Client: The target is a deoxyguanosinetriphosphate triphosphohydrolase from Bacilli, possibly just one domain of it: MAYKDEQLHEEKVFKDPVHRYVHVRDRVIWDLVGTKEFQRLRRIKQLGTSFLTFHGAEHSRLNHSLGVYEIVRRILINFEDRPKWNQEERLLCLCAALLHDLGHGPFSHSFEKVFKLDHEEFTRQIILGDTEVHQVLSKVSEGFPQKVADVINKTYHDNW

The starting design is a 90-residue minibinder: GDDKKETKKALKKIKKLLKKLKKKNDDEAKEKIAKPIAKLDAKQFGIDDDDKVDELIKLFQELLDIISKYDKDDDDKKFKIIITVVQNLI

Co-folded model of the target and the binder:
Amino acid sequence: MAYKDEQLHEEKVFKDPVHRYVHVRDRVIWDLVGTKEFQRLRRIKQLGTSFLTFHGAEHSRLNHSLGVYEIVRRILINFEDRPKWNQEERLLCLCAALLHDLGHGPFSHSFEKVFKLDHEEFTRQIILGDTEVHQVLSKVSEGFPQKVADVINKTYHDNW
Amino acid sequence: GDDKKETKKALKKIKKLLKKLKKKNDDEAKEKIAKPIAKLDAKQFGIDDDDKVDELIKLFQELLDIISKYDKDDDDKKFKIIITVVQNLI
């Protein structure tokens, strides 16, 4: 069985304070959630000026990523019944949704201004660089990390 | 704000075109629907209102089902629609 086709034995379900329940069944998605780069999103506010930042704000960036993923998953759920639904194309959409906000990691706004960081470019560097995220995405197919980065940067396809 | 008003207009246009597509394989409607999809504001759907998110999900599920019905072997068009939706949600 190809890695991209692997499913979890039990669906993982997360309660999102802002969105409904988030459902994960794909091995690819579960492995991405578990990467150190993705897990940083829960801690982003602990590095700022805001030890007054309650869990909601840090949880909000992680929750946002999971929420957008779930919206896309629910849009695409009917395609799971289609014969010959292209699983790699499905995963491309889900991974782009899940990972689009990675560049907002633990860096403060002050740090970003000093080093002139582009959050979108940092997201791209996590996806394409020497990271756990890249390792997971590379197991889907050759070129898959680049495809994910291109969808996020809006350079993958022209609009209609 | 202004984004909320623009999103509301886009949803109305998508619903009208979807009604046309439910009745027949209308190539003009398939071409016209991309523009209002591109105008949707993901922040309005991801943050504000679970009911709006559910409406959006249902609308796109119906759209993709109908396009798949009419263009069973046109994977490129189906994929372009999906990618456009994703890019406007992120």
């Amino acid at each position: 069985m190809a890695y991209k086709d692997e499913q979890l034995h039990e669906e993982k379900v997360f309660k999102d304070p802002v969105h409904r329940y988030v459902h994960v069944r794909d091995r690819v998605i579960w492995d991405l959630v578990g990467t150190k780069e993705f897990q940083r999103l829960r801690r982003i506010k602990q590095l700022g000026t805001s030890f007054l930042t309650f869990h909601g704000a840090e949880h909000s960036r992680l929750n946002h990523s999971l929420g957008v993923y779930e919206i896309v998953r629910r849009i695409l759920i009917n395609f799971e019944d289609r014969p010959k639904w292209n699983q790699e194309e499905r995963l491309l959409c889900l991974c782009a949704a899940l990972l689009h906000d990675l560049g907002h990691g633990p860096f403060s706004h002050s740090f970003e201004k000093v080093f002139k960081l582009d959050h979108e470019e940092f997201t791209r560097q996590i996806i394409l660089g020497d990271t756990e995220v890249h390792q997971v995405l590379s197991k889907v197919s050759e070129g898959f990390p680049q495809k994910v980065a291109d969808v996020i940067n809006k350079t993958y396809h022209d609009n209609w | 704000g202004d984004d909320k008003k623009e999103t509301k207009k886009a949803l109305k246009k998508i619903k009208k075109l979807l009604k046309k597509l439910k009745k027949k394989n209308d190539d003009e409607a398939k071409e016209k629907i991309a523009k209002p999809i591109a105008k949707l504001d993901a922040k309005q759907f991801g943050i504000d209102d679970d009911d709006k998110v559910d409406e959006l999900i249902k609308l796109f599920q119906e759209l993709l089902d109908i396009i798949s019905k009419y263009d069973k072997d046109d994977d490129d068009k189906k994929f372009k629609i999906i990618i456009t939706v994703v890019q406007n949600l992120i």

Where does it sit?

Consultant: All structures and binding changes here are computed predictions, not observations. The binder's third helix lies along target I71, R74, I75 and F79. Its fourth helix reaches a largely hydrophobic surface including target V72, L76, W85, C93, V151 and Y156, while its second and fourth helices meet target W160. Each variant is compared with the reference, the best design so far.

Client: Would D50E with Q87M likely compromise the binder's hold on the target?

Consultant: Yes, the hold is predicted to weaken. In the fourth helix, binder Q87 hydrogen-bonds to the backbone of target V151. Methionine still lies against target V151 and K154, and gains a backbone hydrogen bond to K154, but lacks the amide for the original bond. Binder residue 50 only grazes target R20 in either form. The lost bond may matter, though the swaps can't be separated.

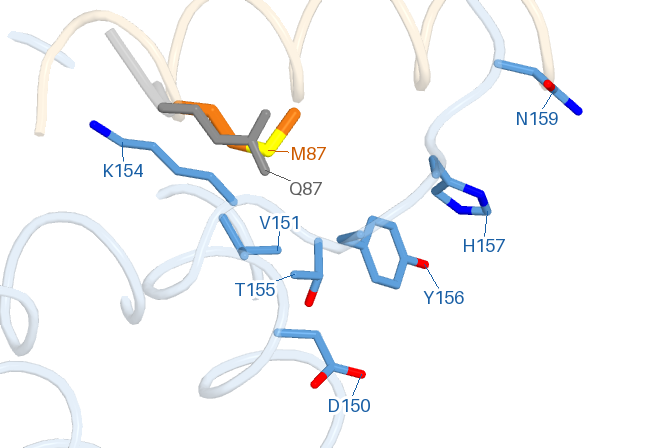
Q87M near target V151 and K154, with the old side chain gray, the new one orange and target residues blue. Only one of the repeated predictions is pictured each time, with dashes for its possible hydrogen bonds; only those that persist from model to model count as bonds in the text.

Client: Is the interaction likely to be reinforced by V85I with Q87N?

Consultant: Yes, likely reinforced, and this becomes the reference. Binder residue 85 brushes target I75 before and after. The shorter N87 keeps contact with target K154 but gives up V151, so that hydrogen bond appears dispensable. The contacts don't explain the gain.

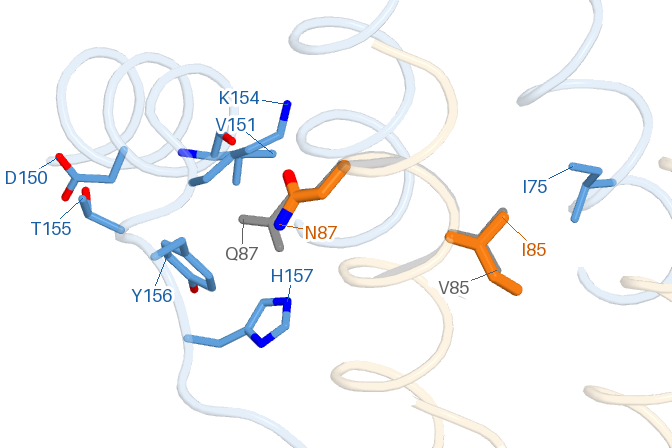
Q87N and V85I, with target I75, V151 and K154.

Client: Does I81M compromise recognition of the target?

Consultant: Yes, severely, according to the prediction. Binder I81, in the fourth helix, rests against target W160, and with methionine no reliable bound arrangement emerges. A compact, branched side chain may suit this spot better than a long, flexible one.

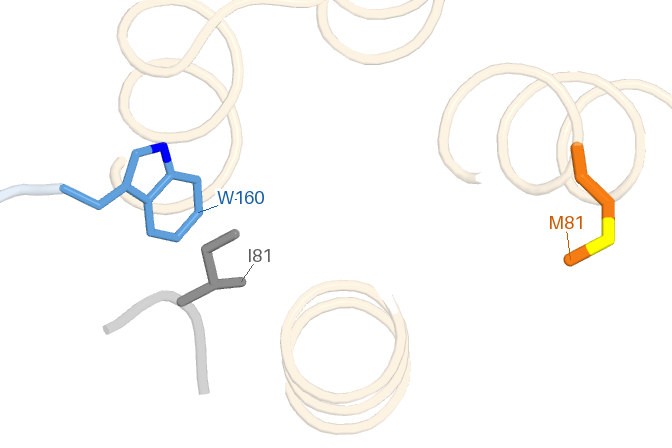
I81M laid onto the earlier design's pose, beside target W160.

Client: Would K30E likely loosen the hold?

Consultant: Yes, it likely would. Binder K30, in the second helix, just reaches target W160, while glutamate makes no lasting contact. Binder I33 also loses W160, and binder I82 loses target C93, so the charge reversal may unsettle packing beyond its own position.

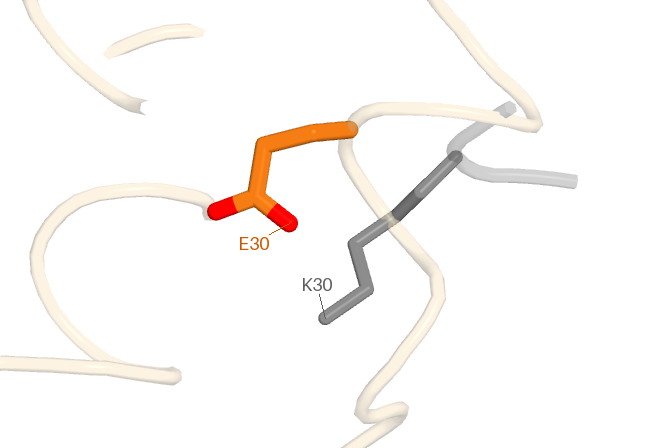
K30E, with no target residue near enough to be drawn.

Client: Are A34I and I57M likely to reinforce the interaction?

Consultant: No, they likely undermine it badly, leaving the binder's placement uncertain. In the reference, binder A34 meets target W160, and binder I57 nestles among target I71, R74 and I75. Extra bulk at 34 or a changed shape at 57 could spoil a close fit.

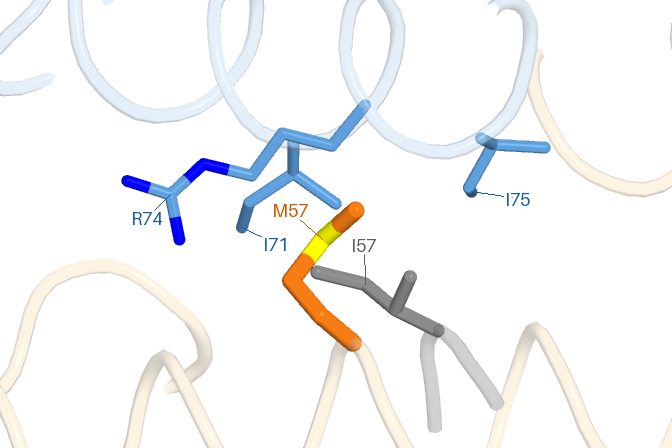
I57M with target I71, R74 and I75.

Client: Does I81V with N87Q compromise recognition?

Consultant: No, predicted recognition is about the same, so the reference stays. Binder V81 keeps target W160, consistent with a preference for branching there. Binder Q87 recovers its hydrogen bond to target V151, and binder D75 and K80 pick up target K84 and W160, while binder I83 loses V151. The added contacts bring no clear net benefit.

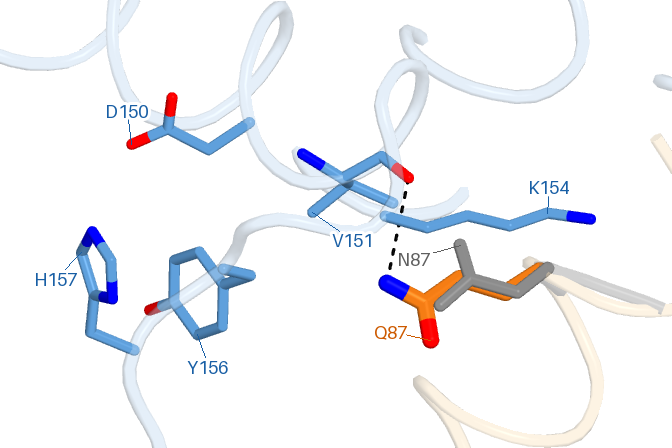
N87Q with target V151, K154 and their neighbors.

Client: Would I57V with T84P likely compromise the hold?

Consultant: Yes, probably drastically; no dependable complex is predicted. Valine shortens the binder side chain that spans target I71, R74 and I75. Binder T84 only skims target H157 and W160, but proline could distort the fourth helix. Either might be responsible.

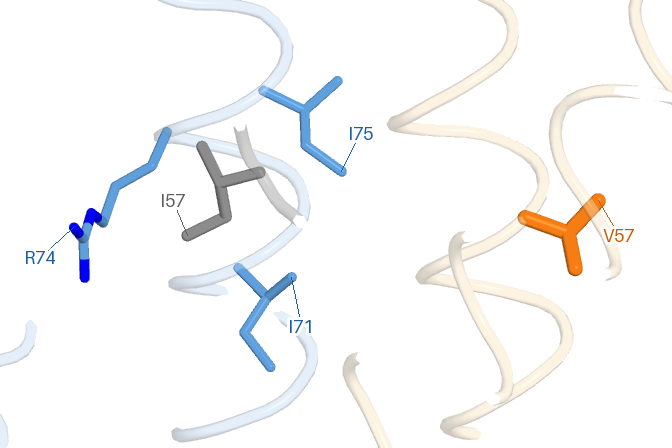
I57V laid onto the earlier design's pose, with target I71, R74 and I75.

Client: Is the interaction likely to be reinforced by L64M with L89F?

Consultant: No, it is likely much weaker, with no settled binding position. Binder L64 leans on target F79, and binder L89 on target I71. Both replacements remain hydrophobic, which suggests that shape matters in at least one spot.

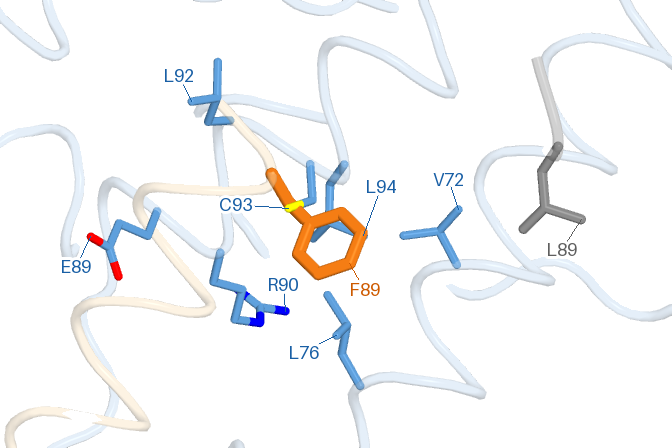
L89F laid onto the earlier design's pose, with target V72, L76, L92 and C93.

Client: Does I47L with L63V compromise recognition?

Consultant: No, recognition is predicted to improve, and both swaps enter the reference. In a binder loop, I47 presses on target I71, whereas leucine lightly touches target V18, H19 and I71. In the third helix, V63 loses the leucine's faint contact with target W160, while binder K80 now lies against that ring. A subtle repositioning may help, but neither swap can take the credit alone.

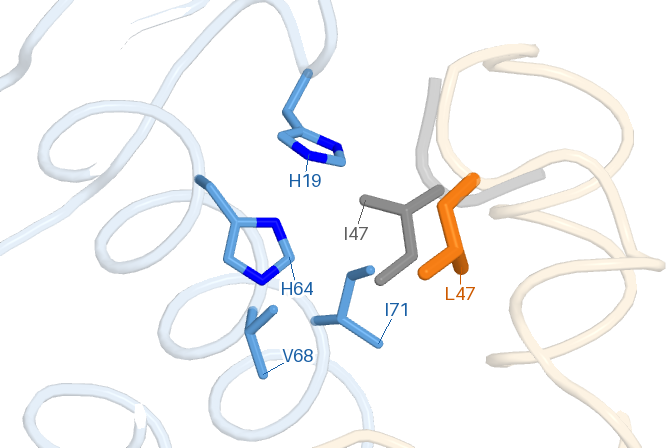
I47L with target H19, H64, V68 and I71.

Client: Would D50L with Q61N likely weaken the hold?

Consultant: Yes, a large loss is predicted. Binder D50 now forms a salt bridge with target R20, which leucine replaces with mere packing on H19 and R20. Binder Q61 hydrogen-bonds to the backbone of target R74 and touches I75; the shorter asparagine bonds to target N78 instead. Binder D65 also loses its salt bridge to target R82, and binder K78 ends up near that positive charge. Together, these polar changes plausibly account for the loss.

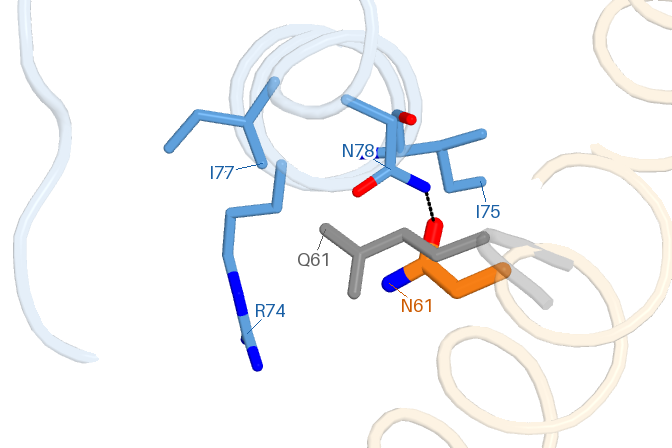
Q61N with target R74, I75, I77 and N78.

Client: Is L47Y likely to reinforce the interaction?

Consultant: No, it likely leaves it about as is, and the reference keeps leucine. Tyrosine trades light touches on target V18, H19 and I71 for firmer contact with target H64 and I71. This binder loop seems to have room for a ring without profiting from it.

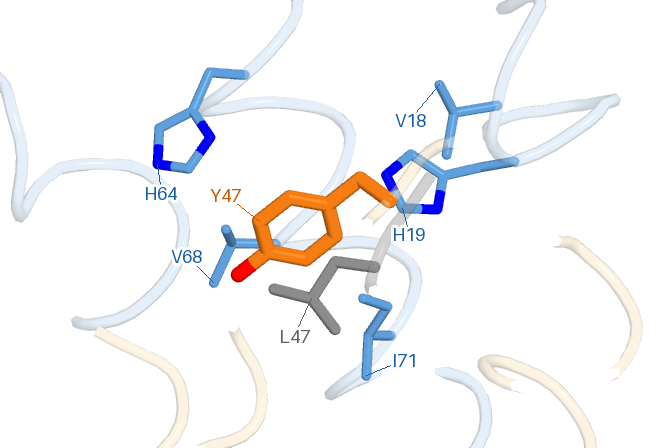
L47Y with target V18, H19, H64, V68 and I71.

Client: Does D48I with K80M compromise recognition?

Consultant: Yes, predicted recognition falls sharply, and the binder can't be placed reliably. Its loop residue D48 is only just in reach of target V18, and its K80 lies against target W160. Both swaps remove a charge, and lysine can interact favorably with an aromatic ring, but the cause remains unresolved.

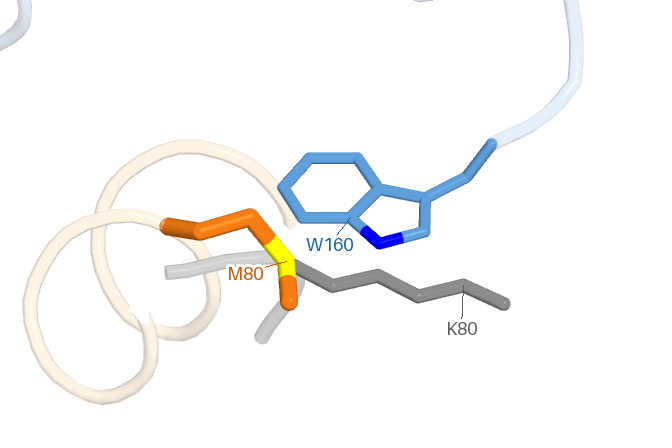
K80M laid onto the earlier design's pose, beside target W160.

Client: Would L47Q with I57W likely compromise the hold?

Consultant: Yes, likely by a wide margin, with no trustworthy bound structure. Glutamine puts a polar group where the binder's leucine skirts target V18, H19 and I71. Tryptophan may be too large for the space binder I57 fills by target I71, R74 and I75. Methionine and valine at 57 also accompany large predicted losses, though always with a second swap.

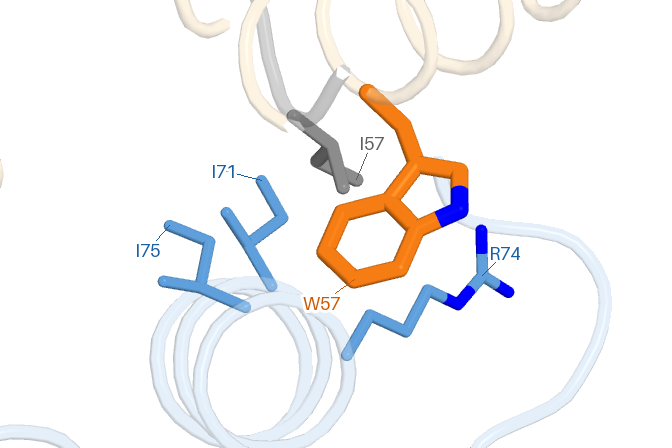
I57W with target I71, R74 and I75.

Client: Is the interaction likely to be reinforced by L47M with I85F?

Consultant: No, likely undermined. Binder M47 settles against target H19 and G67, leaving I71, and binder F85 meets target I75 more fully than isoleucine does. Binder F79 gains target C93, but binder K80 loses target W160. The new packing may come at the expense of the fit elsewhere.

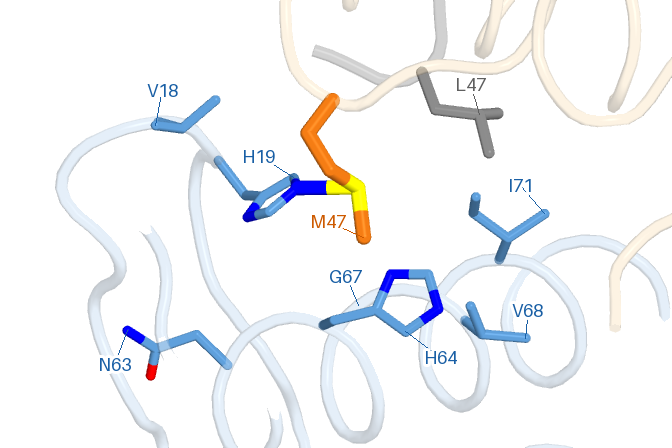
L47M with target H19, G67, I71 and nearby residues.

Client: Does N87M compromise recognition?

Consultant: Yes, recognition is expected to suffer. Binder N87 contacts only target K154, while methionine adds V151 and H157, and binder I83 gains target L92. Despite the extra contacts, this single swap suggests a polar amide suits the position better, as do the earlier results with glutamine and methionine.

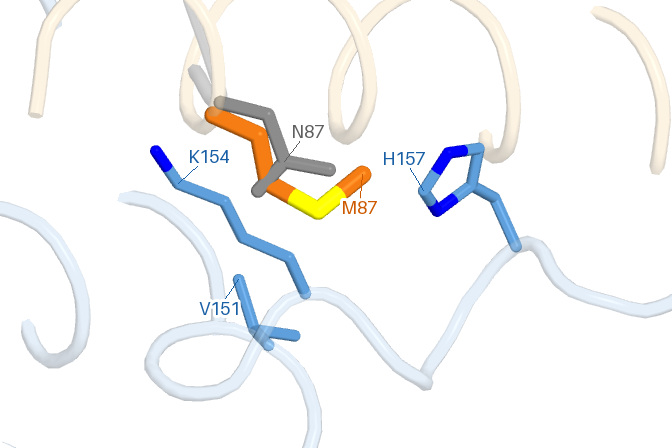
N87M with target V151, K154 and H157.

Client: Would K78L likely compromise the hold?

Consultant: Unlikely; the hold would probably tighten, making this the reference. Binder K78, in the fourth helix, lies against target W85, while leucine has no persistent target contact. Binder F79 now meets W85 and binder S68 hydrogen-bonds to target R82, though binder I82 loses target C93. Removing a positive charge near target R82 and K84 may let the neighbors settle better.

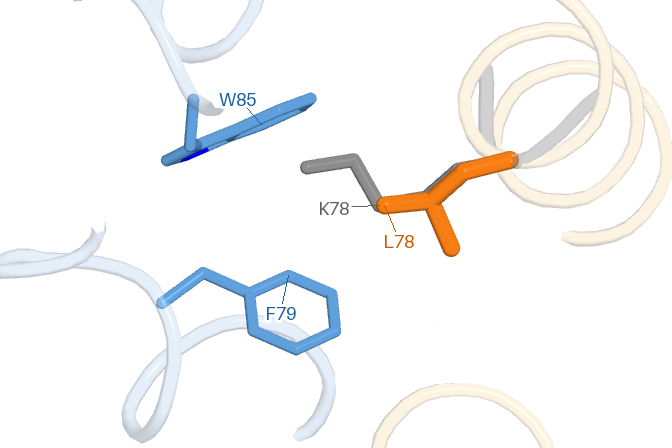
K78L with target F79 and W85.

Client: Is I82A likely to reinforce the interaction?

Consultant: No, it is likely undermined severely, with no convincing complex. Binder I82 fits against target L76 and W85. Alanine probably leaves a cavity between those hydrophobic side chains.

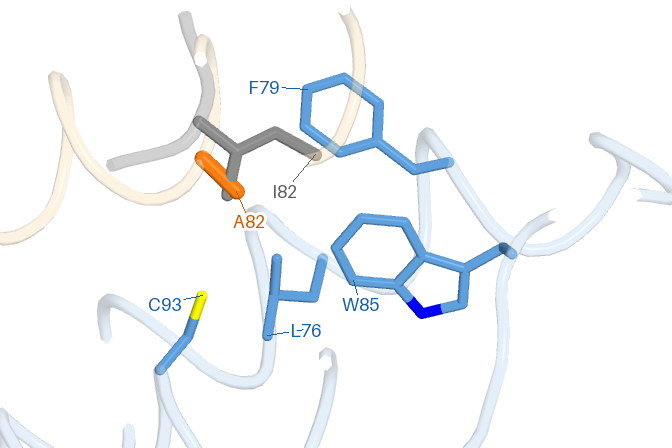
I82A with target L76, F79, W85 and C93.

Client: Does F60R with K69Q compromise recognition?

Consultant: Yes, greatly, in the prediction, and the binding position becomes uncertain. Binder F60 covers target I75, whereas binder K69 has no regular partner on the target. Putting a charge on that nonpolar patch is the likelier cause, though it isn't isolated.

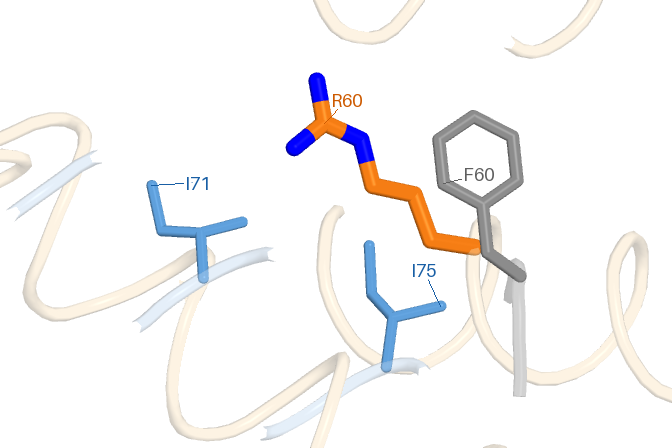
F60R laid onto the earlier design's pose, with target I71 and I75.

Client: Which design comes out best?

Consultant: The one carrying I47L, L63V, K78L, V85I and Q87N. It is predicted to bind far better than the start, with a confidently modelled interface: GDDKKETKKALKKIKKLLKKLKKKNDDEAKEKIAKPIAKLDAKQFGLDDDDKVDELIKLFQEVLDIISKYDKDDDDKLFKIIITIVNNLI

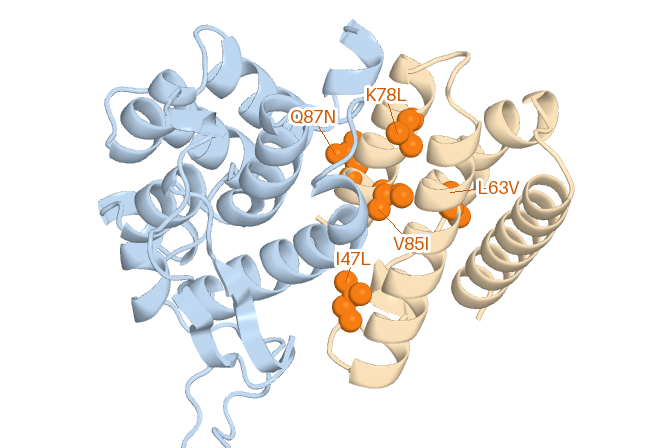
The whole final complex, with the target pale blue, the binder pale orange and side chains that differ from the start as orange spheres.

Client: What does this target want from a binder?

Consultant: The predictions favor closely fitted hydrophobic side chains on two helices. Binder V53, I57, F60, L64 and L89 cover target I71, I75 and F79. Binder F79, I82, I83, V86 and I90 meet the surface around target V72, L76, W85, I152 and Y156. Single swaps argue most directly for keeping isoleucine's bulk at 82 and avoiding methionine at 81.

Around that core, the favored design sets binder D50, D54 and D75 against target R20, R74 and K84. Binder Q61 and S68 hydrogen-bond to target R74 and R82, and binder K80 rests on target W160. The predictions prefer an amide to methionine at binder 87, leucine to lysine at 78, and lysine to glutamate at 30, while 47 accepts leucine or tyrosine.

On the less certain evidence of paired swaps, avoid reshaping binder I57, charging position 60, putting proline in the fourth helix or stripping the polar contacts. Extra contacts alone don't assure better predicted binding.